Side-chain requirements of a minibinder against a Cupriavidus DUF2188 protein

The site on this target, a DUF2188 domain-containing protein from Cupriavidus, poses a mixed chemical problem. Strands bearing mostly nonpolar side chains lie beside a helix in which alanines alternate with acidic and polar residues. A binder must cover nonpolar surface while accommodating neighbouring groups that are costly to remove from water.

Target sequence: MQSKQPGMIMTSRNIHVMPDHDRGWAVTVEGPNGATVLFPTEAEAIAAGTDAAKQDGVKLFVHGRDGRIRVRNSFDPVKH

Starting binder, 67 residues: MSERERREYLVNRLRELAPRLEKVPGLEALKKHLRRVLERPEDFSVEQLQGVLDLVERQVEKAERNQ

In silico complex, binder last:
Amino acid sequence: MQSKQPGMIMTSRNIHVMPDHDRGWAVTVEGPNGATVLFPTEAEAIAAGTDAAKQDGVKLFVHGRDGRIRVRNSFDPVKH
Amino acid sequence: MSERERREYLVNRLRELAPRLEKVPGLEALKKHLRRVLERPEDFSVEQLQGVLDLVERQVEKAERNQ
Repeated sequence: MQSKQPGMIMTSRNIHVMPDHDRGWAVTVEGPNGATVLFPTEAEAIAAGTDAAKQDGVKLFVHGRDGRIRVRNSFDPVKH
Repeated sequence: MSERERREYLVNRLRELAPRLEKVPGLEALKKHLRRVLERPEDFSVEQLQGVLDLVERQVEKAERNQ
């Protein structure tokens, strides 16, 4: 169809779930216009980030409070 | 644009997108959050409202192109 990307080939805008020191957990989209949405719990942030990553076909990175990062591959649509 | 004007713009955009987001399968945590934001938008900073708009718009646009 049409290309939304300004002068670039397709780029992945992966999604991150990160602890927010004072405000719970942030879901952030990579990129210059990275959205950041705060959720009160890790579970809510992971649910929102996972679903968004699946819809976008990108990866989800979950950051623990200990600084550990995990990659979740949620974009392999199980198709029939 | 003043903070008040930007806040009104963001809230209006979110209200327009809310029913469209509700049609997207999944995204239950984002849907719940958007409802919470629209119940009391004054509880959220302009930066927070901008972030919600950006994420919601992204998901709605993706879903509508795949229909």

All structures and outcomes here are computed rather than measured, with each effect judged by comparing predicted interfaces.

In the starting model, the binder's second helix and the preceding loop lie against the target helix and target Phe39. The binder's third helix runs along the target strand from Leu38 to Ala35 and reaches target Gln55 and Asp56. Each candidate is a single mutation of the reference, the best design so far, which is initially the starting binder.

1. V52Y, in the binder's third helix, makes the modelled interaction weaker. Binder Val52 rests against target Val37, whereas the tyrosine variant cannot be placed with confidence. A large phenolic ring may be too much for the space beside this strand, and valine stays.

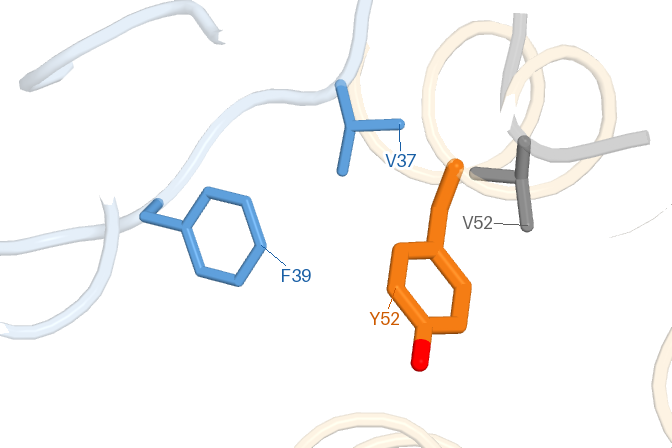
V52Y is shown with target Val37 and Phe39, with the old side chain in gray, the new one in orange and target residues in blue. The close-ups each come from a single predicted structure, whose polar contacts are dashed; the text follows the consensus of the predictions, so the two can differ.

2. V52A is also predicted to be harmful. Alanine lacks the branched methyl groups with which valine meets target Val37, and again no reliable binding arrangement emerges. Since both a larger and a smaller residue fare worse, the position probably depends on a close match in size.

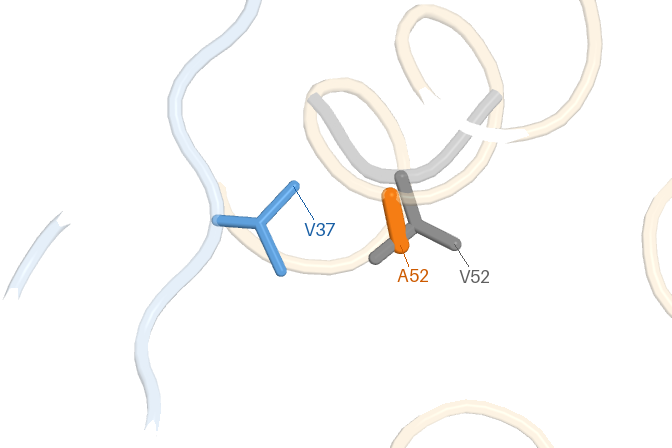
V52A is shown with target Val37.

3. With Q59I, farther along the third helix, the modelled interaction is about the same. Binder Gln59 only grazes target Ala52, Gln55 and Asp56, while isoleucine settles against Ala52. Elsewhere, binder Pro25 loses its backbone hydrogen bond to target Gln55, and binder Arg58 loses its salt bridge to target Asp56. The nonpolar gain may offset the polar losses, and the mutation is not kept.

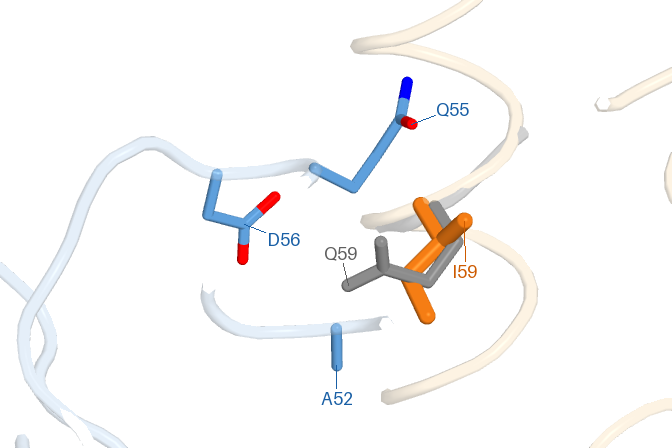
Q59I is shown with target Ala52, Gln55 and Asp56.

4. The modelled interaction gets weaker with Q48M, near the start of the third helix. Binder Gln48 lies against target Leu38, which might seem a natural partner for methionine. The variant has no dependable predicted placement, however, so its contacts cannot explain the loss. Glutamine is retained.

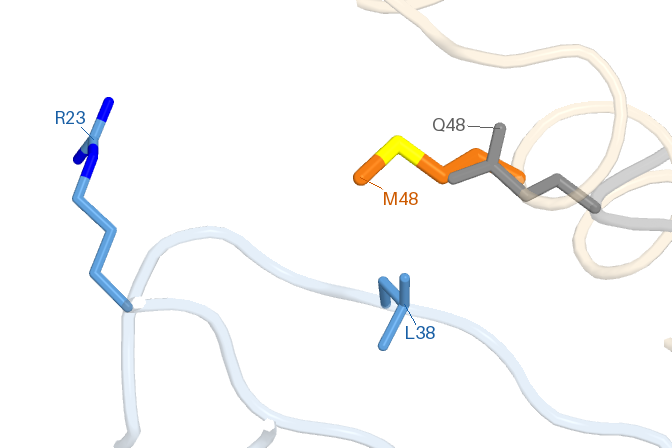
Q48M is shown with target Arg23 and Leu38.

5. E28N, in the second helix, is predicted to be harmless. Binder Glu28 makes only marginal contact with target Asp51, whereas Asn28 forms a backbone hydrogen bond to it. Neither this bond nor the removal of a negative charge near the aspartate yields a net advantage, so the reference stands.

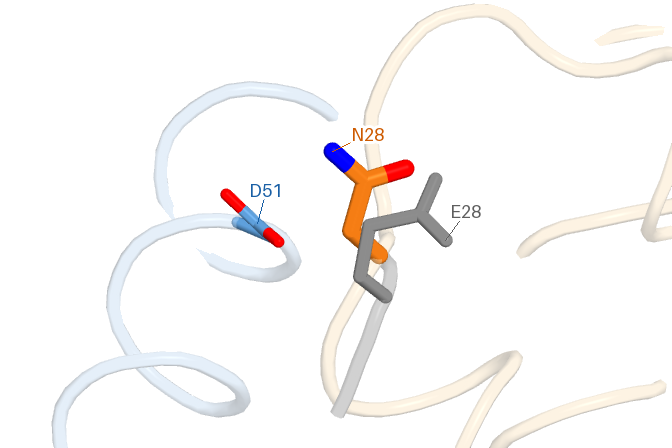
E28N is shown with target Asp51.

6. D54G leaves the modelled interaction essentially unchanged. Binder Asp54, in the third helix, sits against target Ala35, which glycine hardly reaches. Tolerance of losing the whole side chain suggests that this contact contributes little. The reference keeps aspartate.

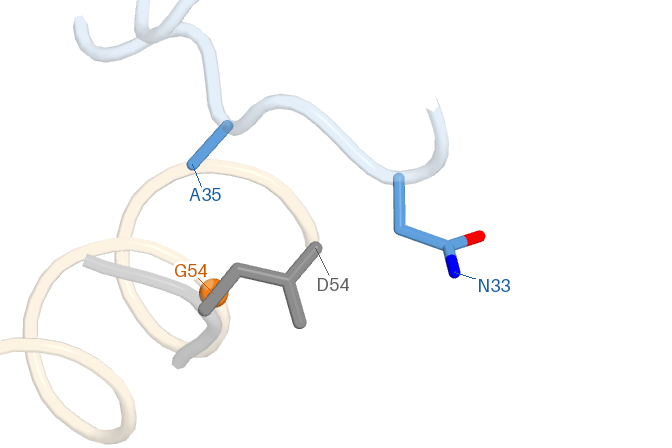
D54G is shown with target Asn33 and Ala35.

7. D54S is likewise harmless in the prediction. Serine preserves the contact with target Ala35, although the backbone hydrogen bond between binder Pro25 and target Gln55 disappears. A negative charge seems unnecessary at binder position 54, but serine offers no improvement and is not adopted.

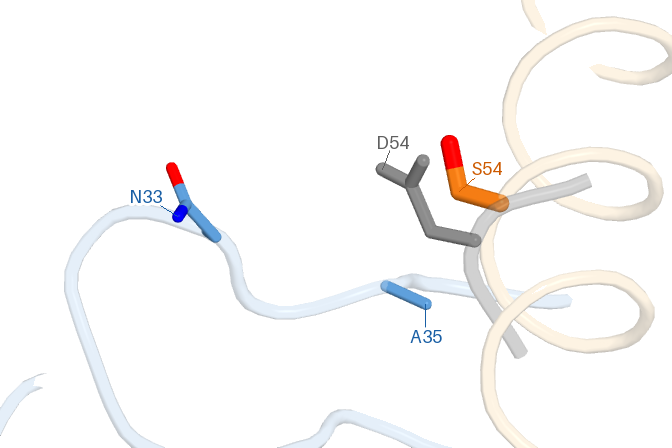
D54S is shown with target Asn33 and Ala35.

8. G51T, in the third helix, makes the modelled interaction far weaker. Binder Gly51 just brushes the target strand at Ala35, Thr36 and Val37, and with threonine the binder's placement becomes uncertain. The absence of a side chain probably lets the helix approach the strand closely, leaving no room for a branched residue. Glycine stays, and the case shows that sparse contacts need not mean that a position is free to vary.

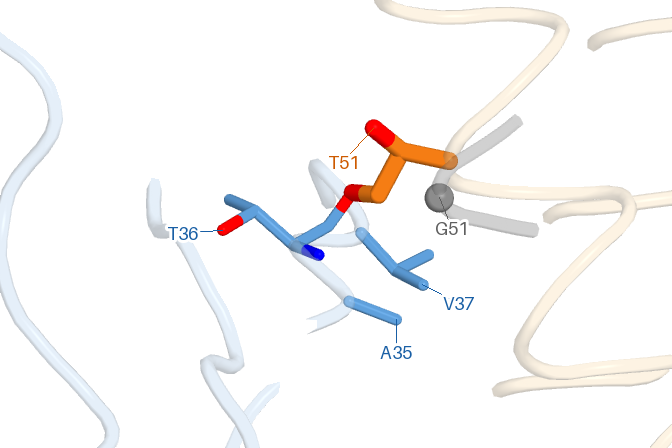
G51T is shown with target Ala35, Thr36 and Val37.

9. R65N, near the binder's C terminus, is predicted to be neutral. Neither arginine nor asparagine holds a consistent contact with the target. Binder Gln59 comes to rest against target Gln55 while binder Pro25 loses its backbone hydrogen bond to that residue, and the reference is unchanged.

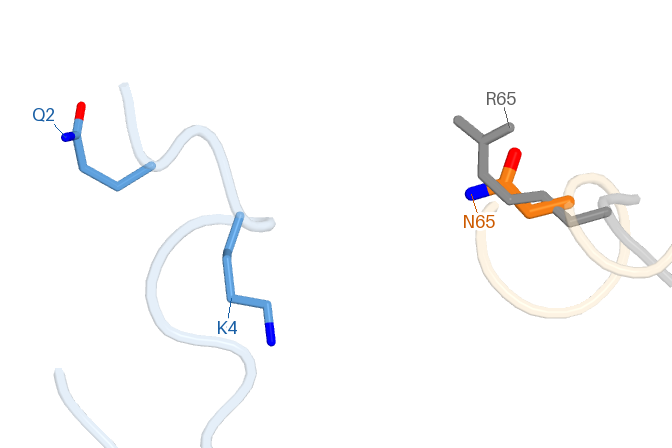
R65N is shown with target Gln2 and Lys4.

10. The modelled interaction also holds steady with R65A, which is not carried forward. Like the arginine it replaces, alanine has no lasting partner on the target, so this position appears to lie outside the working interface. The bond from binder Pro25 to target Gln55 is again lost without evident cost, suggesting that it is dispensable.

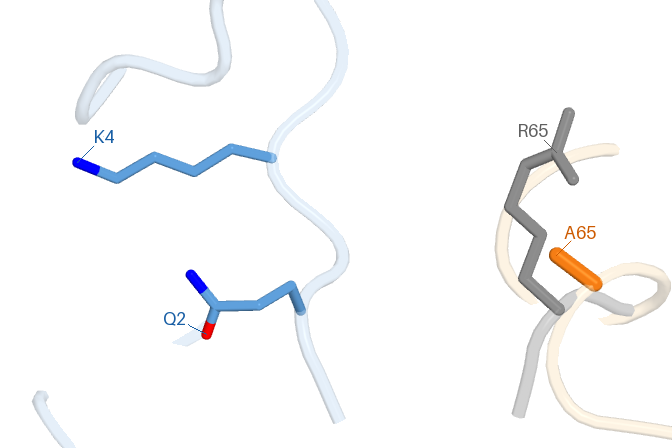
R65A is shown with target Gln2 and Lys4.

11. Q59R is predicted to be helpful. Where glutamine only skims the target helix, binder Arg59 lies against target Ala52 and Gln55, hydrogen bonds to the Ala52 backbone and forms a salt bridge with target Asp56. It also bonds to Gln55 through both its side chain and its backbone. Arginine's reach, hydrogen bond donors and positive charge plausibly suit this acidic helix end in a way that isoleucine's packing alone does not. Although binder Pro25 loses its bond to target Gln55, this candidate becomes the reference.

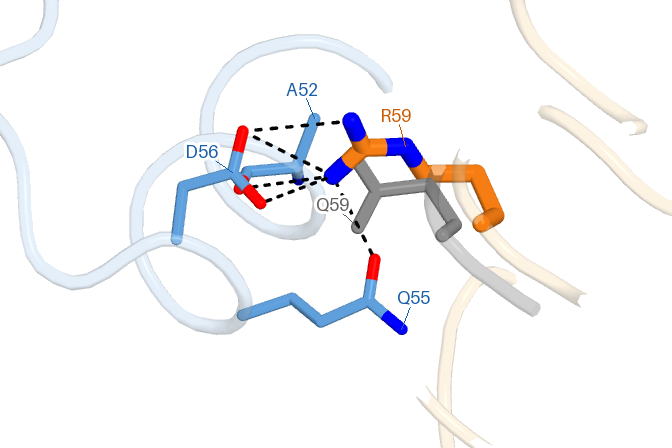
Q59R is shown with target Ala52, Gln55 and Asp56.

12. A63L, one helical turn beyond the new arginine, weakens the modelled interaction. Binder Ala63 is in faint contact with target Gln55, and leucine finds no stable partner. Meanwhile, binder Arg59 loses its packing against target Ala52 and its backbone hydrogen bond to target Gln55. The added bulk may act indirectly by unsettling the arginine, and alanine is retained.

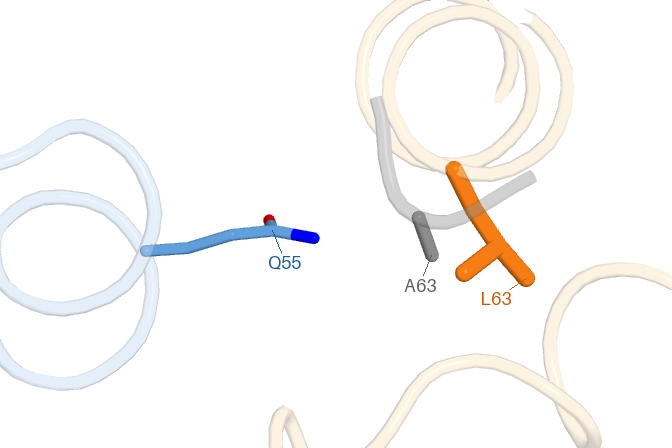
A63L is shown with target Gln55.

13. The modelled interaction gets stronger with L55F, in the middle of the third helix. In the reference, binder Leu55 rests on target Val37, whereas phenylalanine spreads across target Val27, Val29, Ala35, Val37 and Ala52. The broad ring appears to fill the nonpolar space between the target's strands and helix more completely. Binder Gln48 also regains contact with target Leu38, while binder Asp54 draws away from target Ala35. The reference now carries Q59R and L55F.

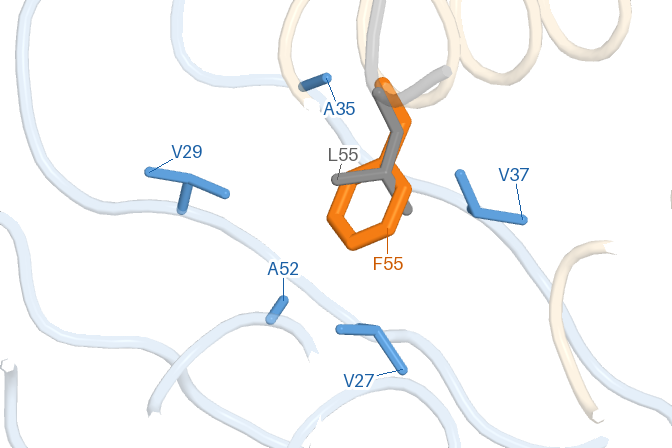
L55F is shown with target Val27, Val29, Ala35, Val37 and Ala52.

14. R59N is predicted to be harmful. Of the arginine's interactions with target Ala52, Gln55 and Asp56, asparagine keeps only the backbone hydrogen bond to Gln55. A short, neutral amide cannot form the salt bridge and probably lacks the reach for the other contacts. Arginine remains in place.

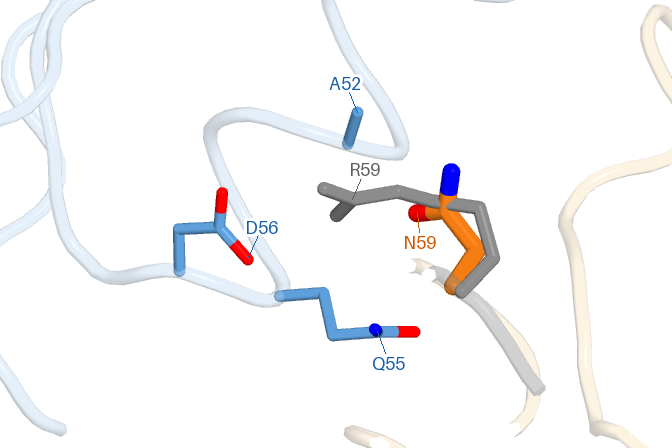
R59N is shown with target Ala52, Gln55 and Asp56.

15. E28L has no appreciable effect on the modelled interaction and is not kept. Leucine, like glutamate, scarcely meets target Asp51. Together with the asparagine result, this suggests that the side chain at binder position 28 matters little to the interface, whether acidic, polar or nonpolar.

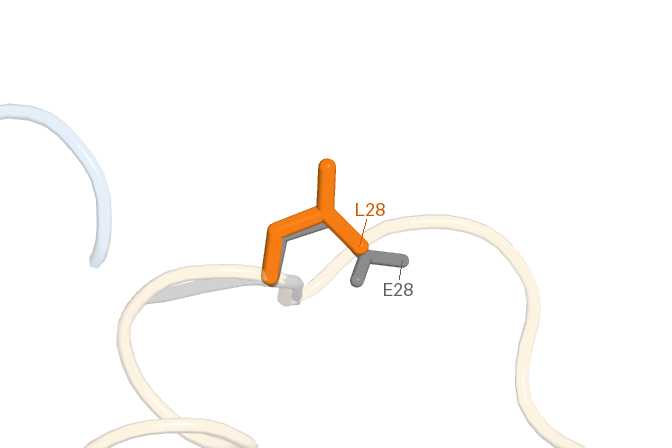
E28L is shown with no target residue near enough to be drawn.

16. H33Q, in the second helix, strengthens the modelled interaction. Binder His33 in the reference hydrogen bonds to the backbone of target Leu38 and lies against target Phe39, and glutamine does the same. Elsewhere, binder Ala29 trades contact with target Ala47 for target Glu44, and binder Val52 regains its packing on target Val37. The local contacts do not explain the gain, although the more flexible glutamine may let the helices seat better. H33Q joins Q59R and L55F in the reference.

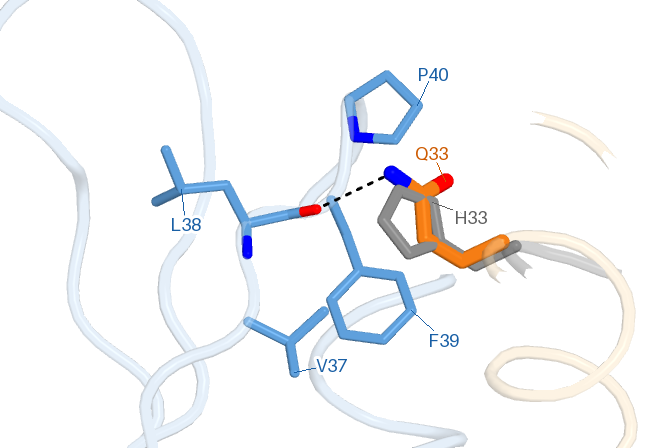
H33Q is shown with target Val37, Leu38, Phe39 and Pro40.

17. R59Q restores the starting residue, and the modelled interaction gets weaker. Glutamine holds a hydrogen bond to target Gln55 but lacks the arginine's contacts with target Ala52 and its salt bridge to target Asp56. Binder Lys62 also loses its packing against target Gln55. Arginine is retained, and its advantage over both amides supports the inference that length and charge matter here.

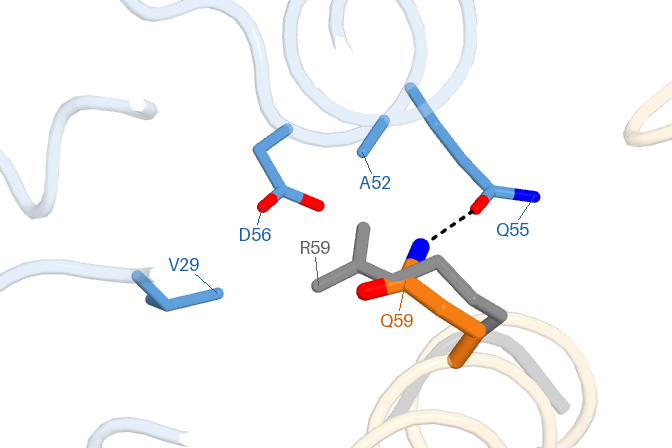
R59Q is shown with target Val29, Ala52, Gln55 and Asp56.

18. K62T, late in the third helix, is predicted to be harmless. Binder Lys62 lies against target Gln55 and Asp56, while the shorter threonine reaches only Gln55. The lysine's charge may be redundant because binder Arg59 already pairs with target Asp56. With no gain from the change, the reference keeps lysine.

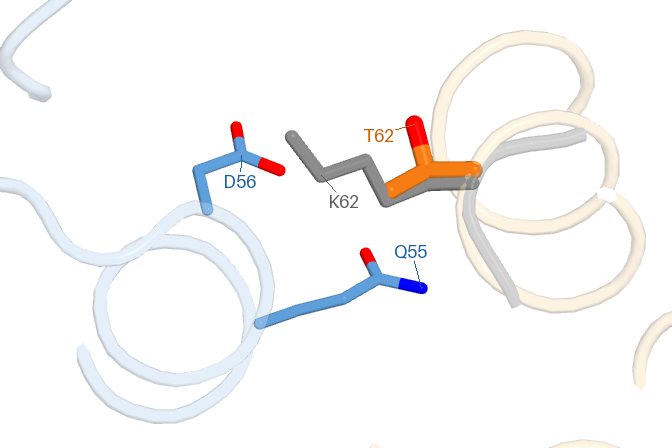
K62T is shown with target Gln55 and Asp56.

19. With D54V, the modelled interaction stays about level. Binder Asp54 only grazes target Ala35 in this reference, and valine makes fuller contact with it. As the glycine and serine variants also suggest, touching this small residue from binder position 54 seems to count for little. The mutation is not adopted.

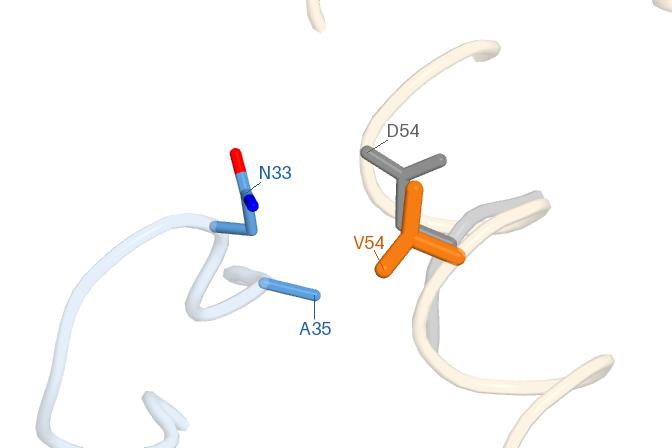
D54V is shown with target Asn33 and Ala35.

The best design overall is candidate 16, which combines H33Q, L55F and Q59R. Its modelled interaction is far stronger than that of the starting binder, and its interface is predicted with confidence.

Final sequence: MSERERREYLVNRLRELAPRLEKVPGLEALKKQLRRVLERPEDFSVEQLQGVLDFVERRVEKAERNQ

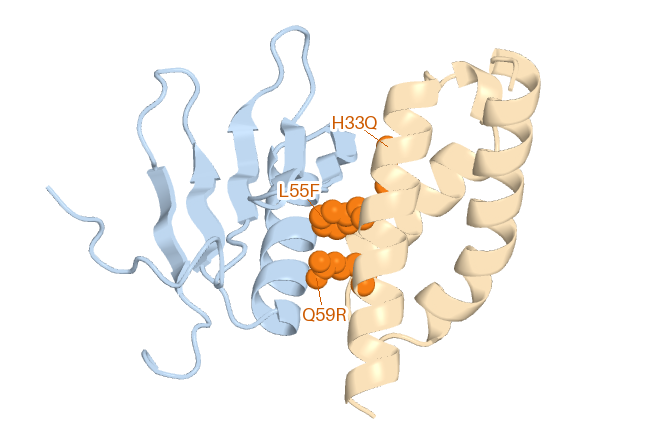
The final complex is shown with the target in pale blue, the binder in pale orange and the side chains changed by H33Q, L55F and Q59R as orange spheres.

Against this target, the predictions favor a binder that fills the nonpolar space between strands and helix while engaging the helix's polar end. At binder position 55, they favor a broad aromatic ring, with phenylalanine spanning the target's strand valines, Ala35 and Ala52. At binder position 59, they favor arginine, long and positively charged, which links target Ala52, Gln55 and Asp56. At binder position 33, glutamine is preferred to histidine beside the target's Leu38 backbone and Phe39. The final model also has salt bridges from binder Lys32 and Arg36 to target Glu44, and a backbone hydrogen bond from binder Leu27 to target Asp51, although no candidate tests their contribution.

Along the target strand, the predictions favor keeping binder Gly51, Val52 and Gln48. The changes to avoid in the binder are, above all, threonine at position 51, followed by a much larger or smaller residue at 52, methionine at 48, a neutral amide in place of Arg59, and leucine at 63. Binder positions 28, 54, 62 and 65 tolerate every replacement tried, but none of those replacements improves predicted binding.